The surface covered by this antibody Fv lay on a DUF736 domain-containing protein from Alphaproteobacteria. It consisted of strands bearing both hydrophobic and charged side chains, together with a short polar loop and a strongly acidic one.

Target sequence: MAIIGTFTKNENGSGFSGSVKTLTLNVKARFVPTEGESERGPDYRIFAGAAVECGAAWKKIARETQREYLSVKLDDPTLLAPIYASLFEAEDGESFNLLWSRRNSD

Starting design: VH: QVQLVQSGAEVKKPGASVKVSCKASGYTFTDFAINWVRQAPRQGLEWMGMISPKDGSTRYAQKFKDRVTMTRDTSTSTVYMELSSLRSEDTAVYYCARLSGGISSRYTMYWGQGTLVTVSS VL: DIVMTQTPLSLSVTPGQPASISCRSSESLVNEFGNSKLYWYLHKPGQPPQLLIYLASSRASGVPDRFSGSGSGTDFTLKISRVEAEDVGVYYCMQRRDYPRTFGGGTKVEIK

This is the structural model for those sequences.
Amino acid sequence: MAIIGTFTKNENGSGFSGSVKTLTLNVKARFVPTEGESERGPDYRIFAGAAVECGAAWKKIARETQREYLSVKLDDPTLLAPIYASLFEAEDGESFNLLWSRRNSD
Amino acid sequence: QVQLVQSGAEVKKPGASVKVSCKASGYTFTDFAINWVRQAPRQGLEWMGMISPKDGSTRYAQKFKDRVTMTRDTSTSTVYMELSSLRSEDTAVYYCARLSGGISSRYTMYWGQGTLVTVSS
Amino acid sequence: DIVMTQTPLSLSVTPGQPASISCRSSESLVNEFGNSKLYWYLHKPGQPPQLLIYLASSRASGVPDRFSGSGSGTDFTLKISRVEAEDVGVYYCMQRRDYPRTFGGGTKVEIK
């Protein structure tokens, strides 16, 4: 499990801002709240830079800890496969870590 | 519900040490750092430092670096702040605190009730 | 360390009237994403401090809308639109841009 990004909340509840860093990515990103047009649609759309939509996020509750988190999907034509990650509150109580782990086929 | 309960008031002489405890409940202790803040009558609020309960790592304000030690006991969900070489200027109320945001919620802070430490000759 | 300077040192306010408190930092508090890491607290004697405003302008949980924060960079203002008796205490700004976290010197607000 690896931290591949760090985010903070924006003013007035307008989502999150931060960065995603991997061996091939080093981008600033924004989580933008949706209007909730669909009950199965994402709760956030994710943009790189000013205008490049690169993902979506859904609010979830972790069953073991009852912690709220975001289930995150990042996808772009330059990626070999989508990146799936989770956004959790960090221990400082202020920032949020984007956590990734390689899934095994169990 | 999140709760931070501190040890009781103490009276110390100059040159002594004090160790204040802060017991956490209502959340997973190792998930969030605990900050220590004091309020002295003439100095207002001062951030002293913080401890990560997960690995015990600490960060101290420079003013206190040589005199403060923060520790934790994960088996009792308790953090400790020890301040040595006490001076009269260390007379203050000492607070432990945890900042909490959330995906959907606004930020809030959880505070211990405070511990008065009086240093008098 | 980042130095936080508050003015005034005290305010005496007629109930129902507005109050305004300034806070200035020695360095910009803006993070790389445009958010100012500036926080406002109210401290009443005998109680723990209470978080009022985070990120310069956002109200914390349970804080009435008569409290508002504004500003960016190095200059910040806390406003109380109508001061009530329960608002008496010492107000502090605090920065979380860098370690160590630092507070302003405080502004005592009292009722005339």

All structures and binding changes described here were computed, not measured. Numbering runs sequentially along each chain rather than by an antibody scheme. Binder residues are marked VH or VL, and unmarked residues belong to the target.

In the starting model, CDR-H3 placed VH I103 against F16, E68, Y69, L70 and F96. Both chains met the acidic loop, running from A90 to E94, while VL also reached the stretch from T8 to N12.

The first trial, VH F32->Y / VL K37->R, was predicted to be harmless. The tyrosine gained a hydrogen bond to E89 but gave up packing on E91, while arginine preserved the lysine's salt bridge to E94. Neither mutation was kept, since only improvements were carried forward.

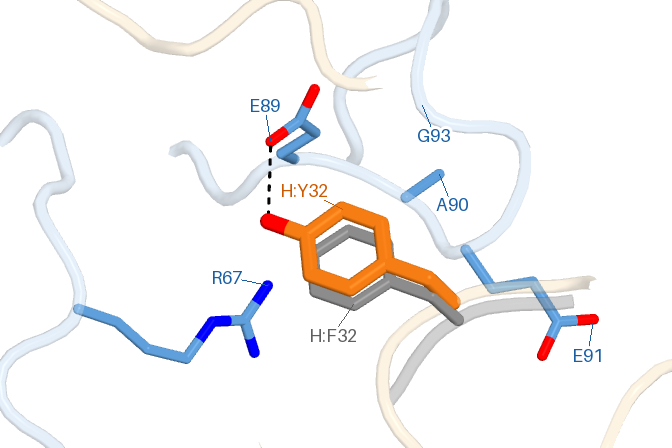
VH F32->Y near R67, E89, A90, E91 and G93, with the old side chain gray, the new one orange and target residues blue. Throughout, dashed lines are the polar contacts of just the one model drawn; the discussion ignores those that don't recur across predictions.

VL S36->K / VL L55->W ranked level with the start. Both original residues had only grazed the target. The lysine formed a salt bridge to E11, and the tryptophan lay against K9, N10 and E11 and hydrogen-bonded to E94. VL S58 lost its bond to the N12 backbone, which may have offset these gains.

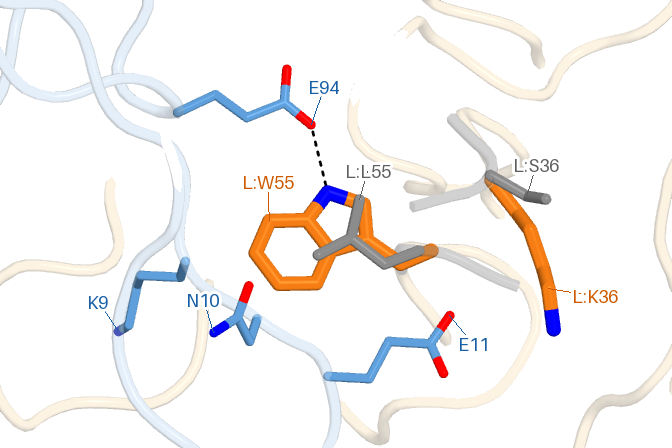
VL L55->W / VL S36->K with K9, N10, E11 and E94.

With VH S100->H / VH Y107->K, the design ranked far worse. The serine had made little contact, whereas the tyrosine had rested against K9 and E94 and bonded to the E94 backbone. Putting a positive charge near K9 may have been costly, but the variant could not be placed reliably, so its contacts were unknown.

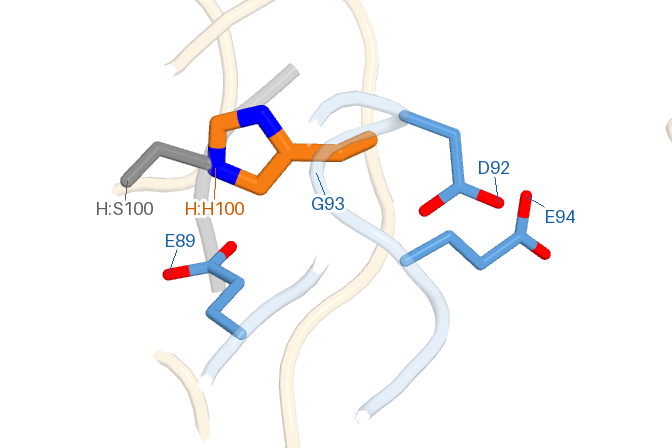
VH S100->H, laid onto the earlier design's pose, beside E89, D92, G93 and E94.

The trial of VH A33->Y / VH S104->K left the ranking about the same. Tyrosine kept the main-chain hydrogen bond to E91 and added packing on E91 and D92. Lysine surrendered the serine's hydrogen bonds to K59 and E68 and simply leaned on K59. Either those bonds mattered little or the new packing compensated.

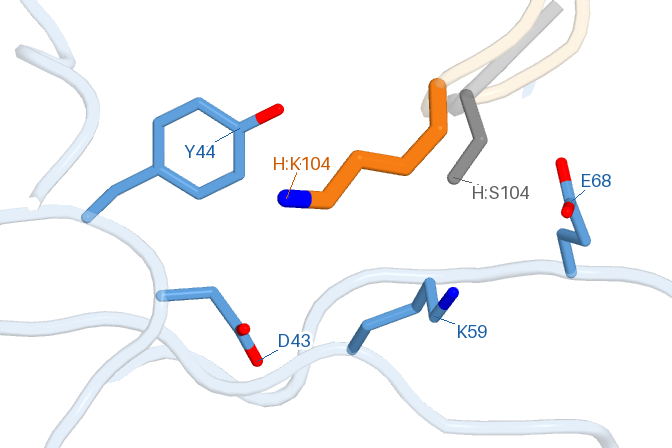
VH S104->K among D43, Y44, K59 and E68.

VL N31->S / VL E32->Y was predicted to be very harmful. The old residues had only brushed T8 and K28, respectively, and no dependable pose emerged for the variant. The contacts did not explain so large a loss.

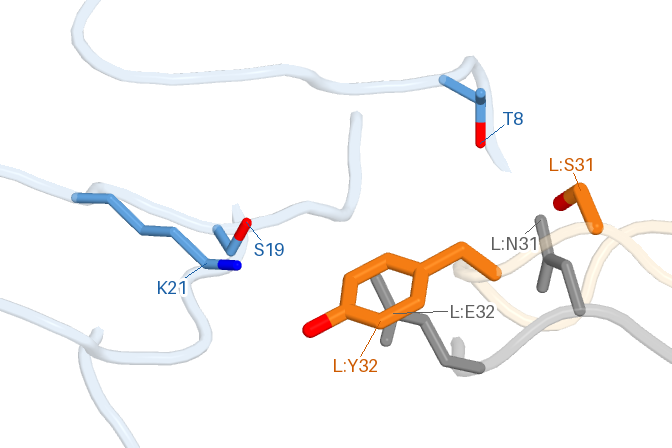
VL E32->Y / VL N31->S with T8, S19 and K21.

Next, VL N31->Y / VL K37->L ranked far worse, leaving the binding geometry uncertain. Leucine could not reproduce the lysine's salt bridge to E94, a plausible cost. However, this trial and the previous one both replaced VL N31, so that asparagine may have helped to shape CDR-L1.

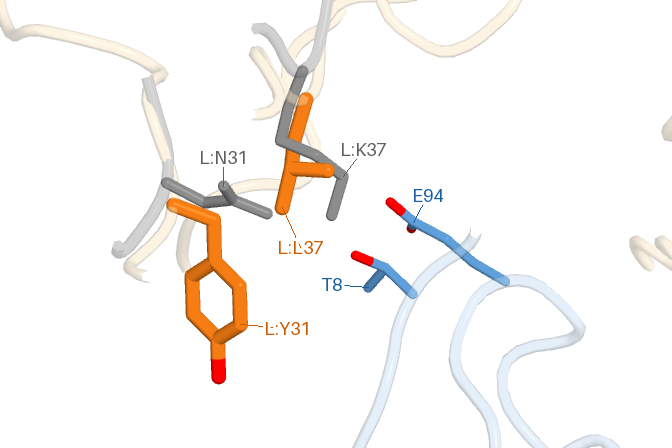
VL K37->L / VL N31->Y with T8 and E94.

VH F32->W / VL F33->Q made no clear difference to the ranking. Tryptophan kept contact with E91 but exchanged E89 and G93 for R67, and glutamine retained G18 while losing S17 and K28. VL S58 also lost its bond to N12. Gains elsewhere, including a VH R106 hydrogen bond to N12 and a VL E32 salt bridge to K21, may have restored the balance.

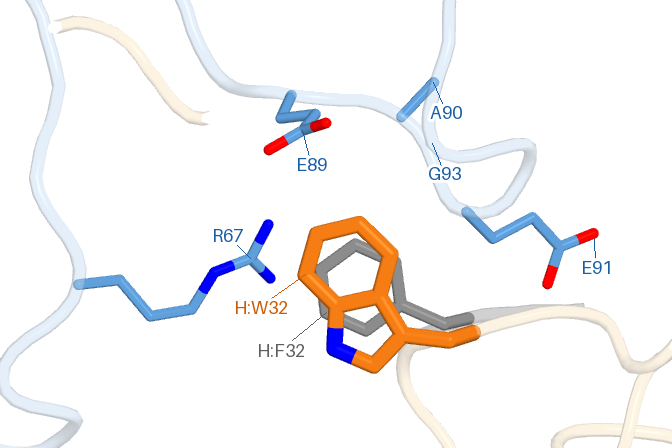
VH F32->W beside R67, E89, A90, E91 and G93.

The pair VH A33->Q / VL N31->D ranked better and became the best design so far. Glutamine kept the main-chain bond to E91 and extended over E91 and D92. Aspartate, similar in shape to asparagine, still only skimmed T8, and VL R96 lost its packing on E94. The added coverage of the acidic loop may have helped, but tyrosine had made the same contacts without a net gain, and neither mutation was tested alone.

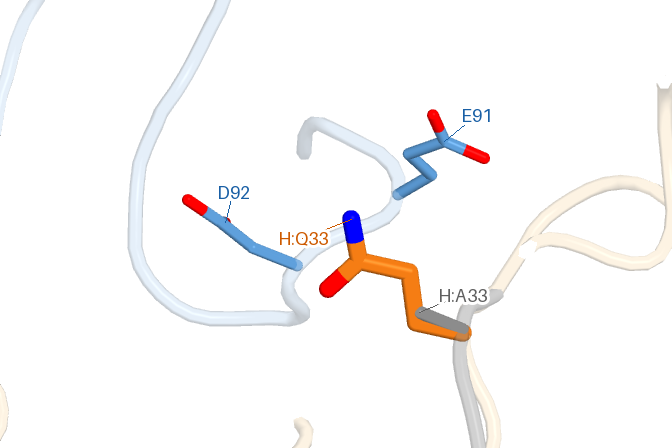
VH A33->Q beside E91 and D92.

On that background, VL V30->L / VL A56->V was predicted to be helpful, and both mutations joined the best design so far. Valine reached E11, where alanine had made no lasting contact, while VL position 30 remained off the interface. VL N35 gained a hydrogen bond to N10, VL F33 packed against K28, and VL R96 settled back onto E94. The slightly larger side chains may have seated the VL loops more snugly.

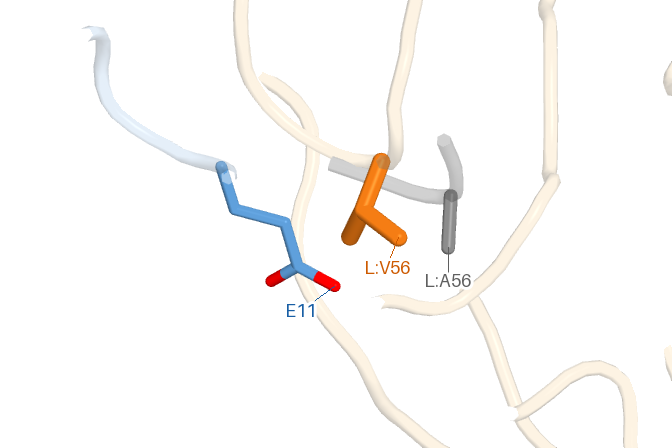
VL A56->V beside E11.

VH D31->I / VH L99->F ranked worse than this design. Isoleucine still touched R67 but could not form the aspartate's salt bridge, and phenylalanine merely repeated the leucine's contacts with G93 and E94. The missing charge pair was a likely cause, though VH I103 also lost a backbone hydrogen bond to E68.

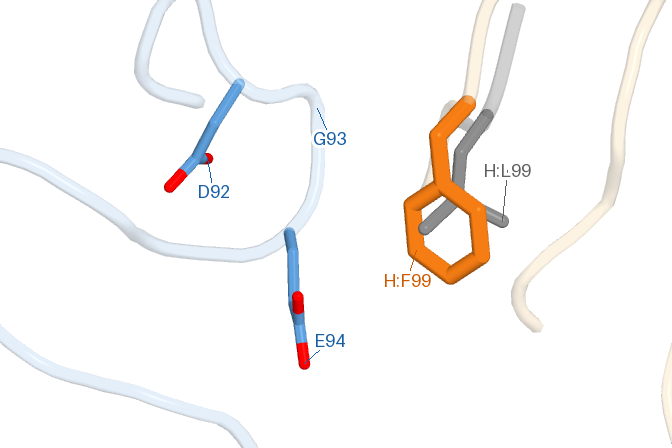
VH L99->F near D92, G93 and E94.

The mutations VH Q33->L / VH Y107->L were predicted to be harmless. At VH position 33, leucine made the same contacts as glutamine, suggesting that the amide was dispensable. At VH position 107, it stayed against E94 but lost the K9 packing and the bond to the E94 backbone. The VH I103 bond to E68 disappeared again, here without an evident penalty.

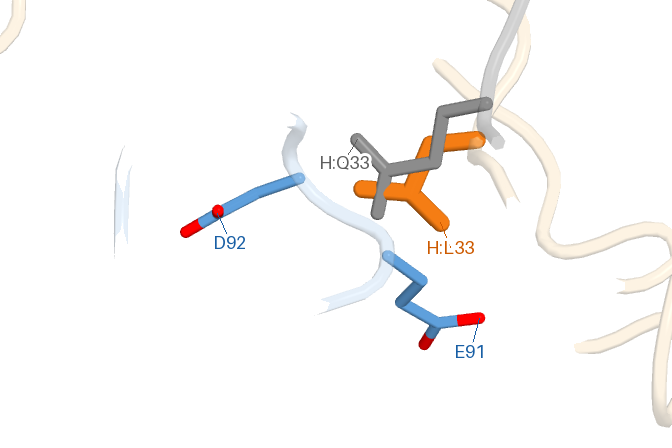
VH Q33->L beside E91 and D92.

Introducing VH S52->H / VH Y107->N made the design rank far worse, with no trustworthy pose. The serine had hydrogen-bonded to E91, where histidine may have been too bulky. Asparagine, for its part, lacked the nonpolar surface that tyrosine and leucine had offered E94. Either change could have been responsible.

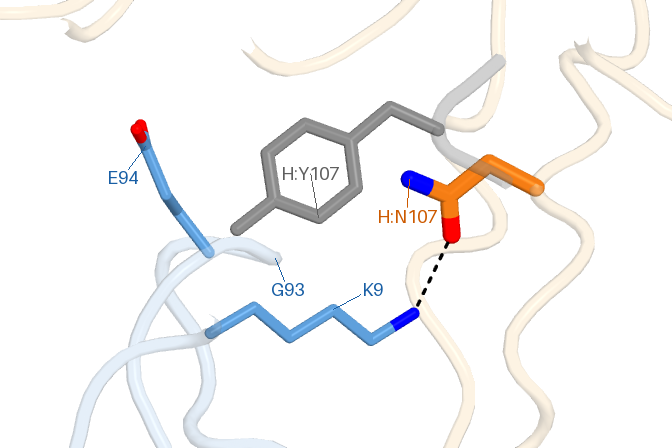
VH Y107->N with K9, G93 and E94.

VH G101->L / VL L55->R was predicted to be harmful. The new leucine preserved the glycine's backbone bonds to E89 and G93 and added packing on K9, E94 and F96. Arginine traded packing on K9 for a bond to its backbone. Neighbors shifted too: VH I103 bonded to K9 instead of E68, VH Y107 left K9 and gained a bond to E94, and VL F33 left K28. The rearrangement suggested crowding or charge repulsion around K9.

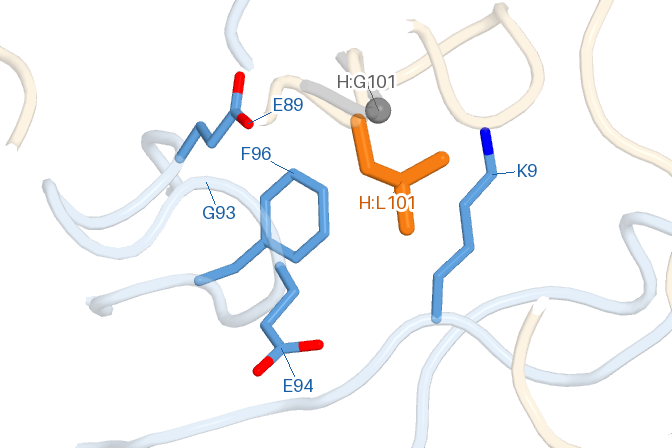
VH G101->L among K9, E89, G93, E94 and F96.

The design carrying VL Y39->R / VL L55->D ranked worse. Arginine replaced the tyrosine's hydrogen bond to E94 with a salt bridge, but aspartate scarcely reached K9, against which leucine had rested, and VL N35 lost its bond to N10. The new charge pair apparently did not repay the lost contacts and the cost of shedding water.

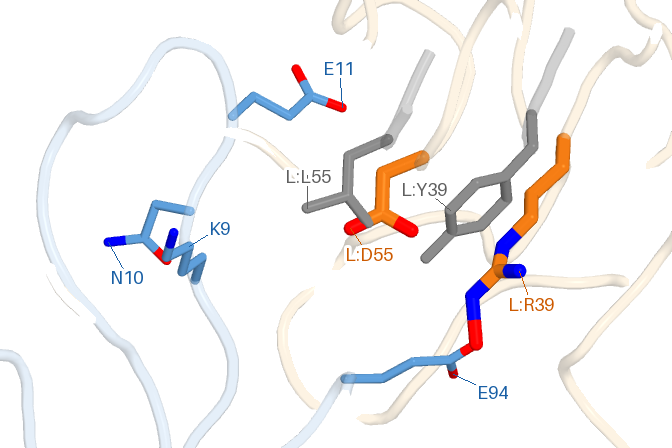
VL L55->D / VL Y39->R with K9, N10, E11 and E94.

VH G102->M / VL G34->K ranked alongside the best design so far. Methionine kept the backbone bond to K9 and added contact with E68, while lysine, like glycine, hardly engaged E11. VH S104 went from hydrogen bonding to packing against K59, and VL L55 reached E11. Both glycine sites seemed to have room for a side chain.

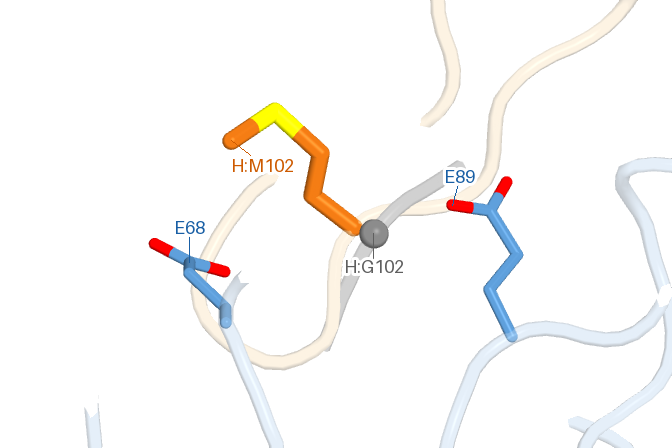
VH G102->M near E68 and E89.

VH I103->E / VL Y39->K was predicted to be very harmful. Of the isoleucine's contacts with F16, E68, Y69, L70 and F96, glutamate kept only F96, and VH S104 lost its bond to K59. Lysine packed against E94 and formed a salt bridge in place of the tyrosine's hydrogen bond. A carboxylate is poorly suited to a largely hydrophobic patch, which probably explained much of the loss, although both trials that charged VL position 39 had fared badly.

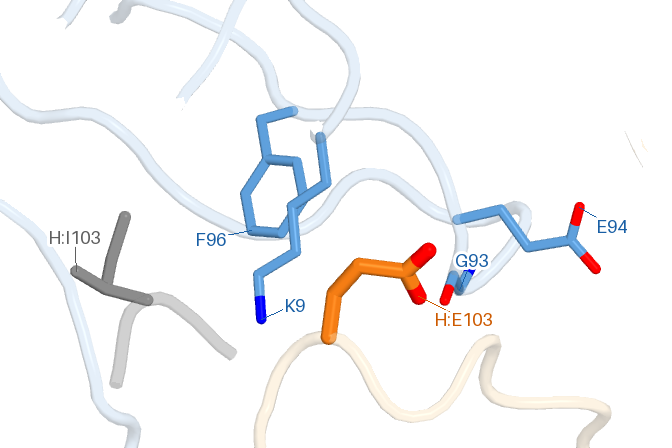
VH I103->E with K9, G93, E94 and F96, the old binder laid onto the new pose.

With VH I103->W / VH Y107->R, the design ranked far worse. Tryptophan covered the isoleucine's patch, extended to L87 and F88, and bonded to K9 and the E68 backbone. Arginine retained the tyrosine's E94 contacts but not its packing on K9. VH S104 lost its bonds to K59 and E68, though such a loss had been tolerated earlier. The large ring may have displaced CDR-H3, or arginine may have been unwelcome near K9.

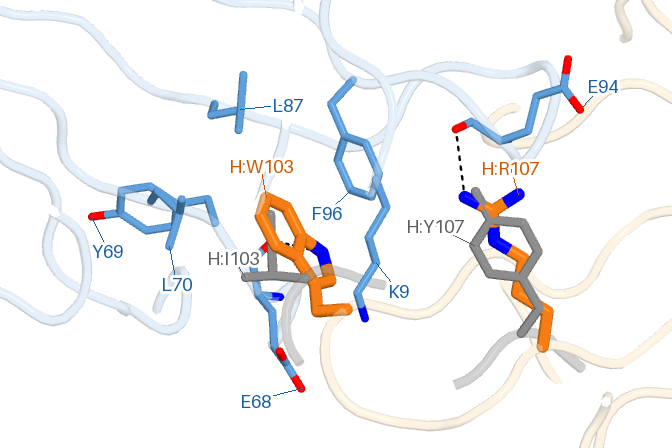
VH I103->W / VH Y107->R among K9, E68, Y69, L70, L87, E94 and F96.

VL N35->H / VL S36->R was predicted to be harmless. Histidine kept the hydrogen bond to N10 but left E11, bonding to the backbones of T8 and K9 and resting against T8 and S17. Arginine exchanged the serine's backbone bond to E11 for a salt bridge. Nearby VL residues gained contacts with K28 and S19, while VH I103 lost its bond to E68, and the exchanges appeared to cancel.

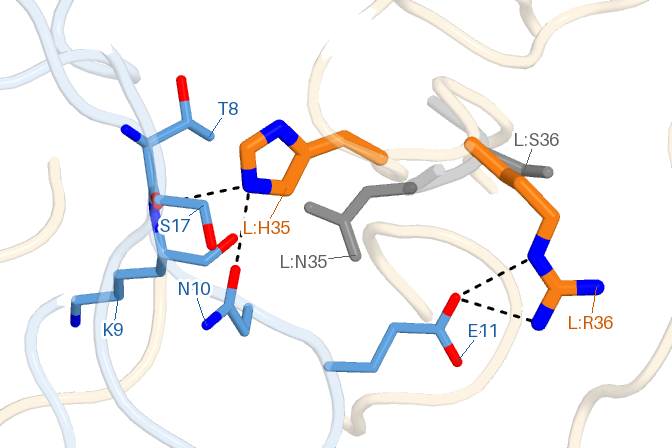
VL N35->H / VL S36->R with T8, K9, N10, E11 and S17.

The best design overall therefore carried VH A33->Q / VL V30->L / VL N31->D / VL A56->V. It ranked far better than the start, and its interface was predicted with moderate confidence.

Final design: VH: QVQLVQSGAEVKKPGASVKVSCKASGYTFTDFQINWVRQAPRQGLEWMGMISPKDGSTRYAQKFKDRVTMTRDTSTSTVYMELSSLRSEDTAVYYCARLSGGISSRYTMYWGQGTLVTVSS VL: DIVMTQTPLSLSVTPGQPASISCRSSESLLDEFGNSKLYWYLHKPGQPPQLLIYLVSSRASGVPDRFSGSGSGTDFTLKISRVEAEDVGVYYCMQRRDYPRTFGGGTKVEIK

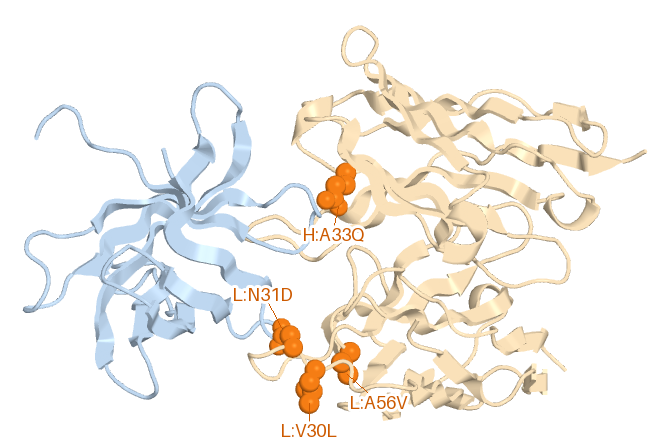
The whole final complex, with the target pale blue, the binder pale orange and side chains that differ from the start as orange spheres.

Against this target, the predictions favored a medium-sized hydrophobic residue at VH position 103, seated on F16, Y69, L70 and F96, with glycine retained at VH position 101. They favored tyrosine at VH position 107 against E94, and tolerated leucine. Around these sat a polar network: VH D31 paired with R67, VH S52 bonded to E91, and VL Y39, VL R96 and VL R101 converged on E94. The gains came with modest changes, namely a longer side chain at VH position 33 over E91 and D92, valine at VL position 56 against E11, and conservative replacements at VL positions 30 and 31.

The predictions disfavored designs with charge or great bulk at VH position 103, a basic or small polar residue at VH position 107, or charge at VL positions 39 and 55. Designs also suffered when they lost VH D31, VH S52, the positive charge at VL position 37 or the asparagine-like shape at VL position 31. Because mutations came in pairs, each of these preferences remained an inference. Extra salt bridges and larger rings did not improve the ranking, and the favored designs added a little packing at the edges while leaving CDR-H3 intact.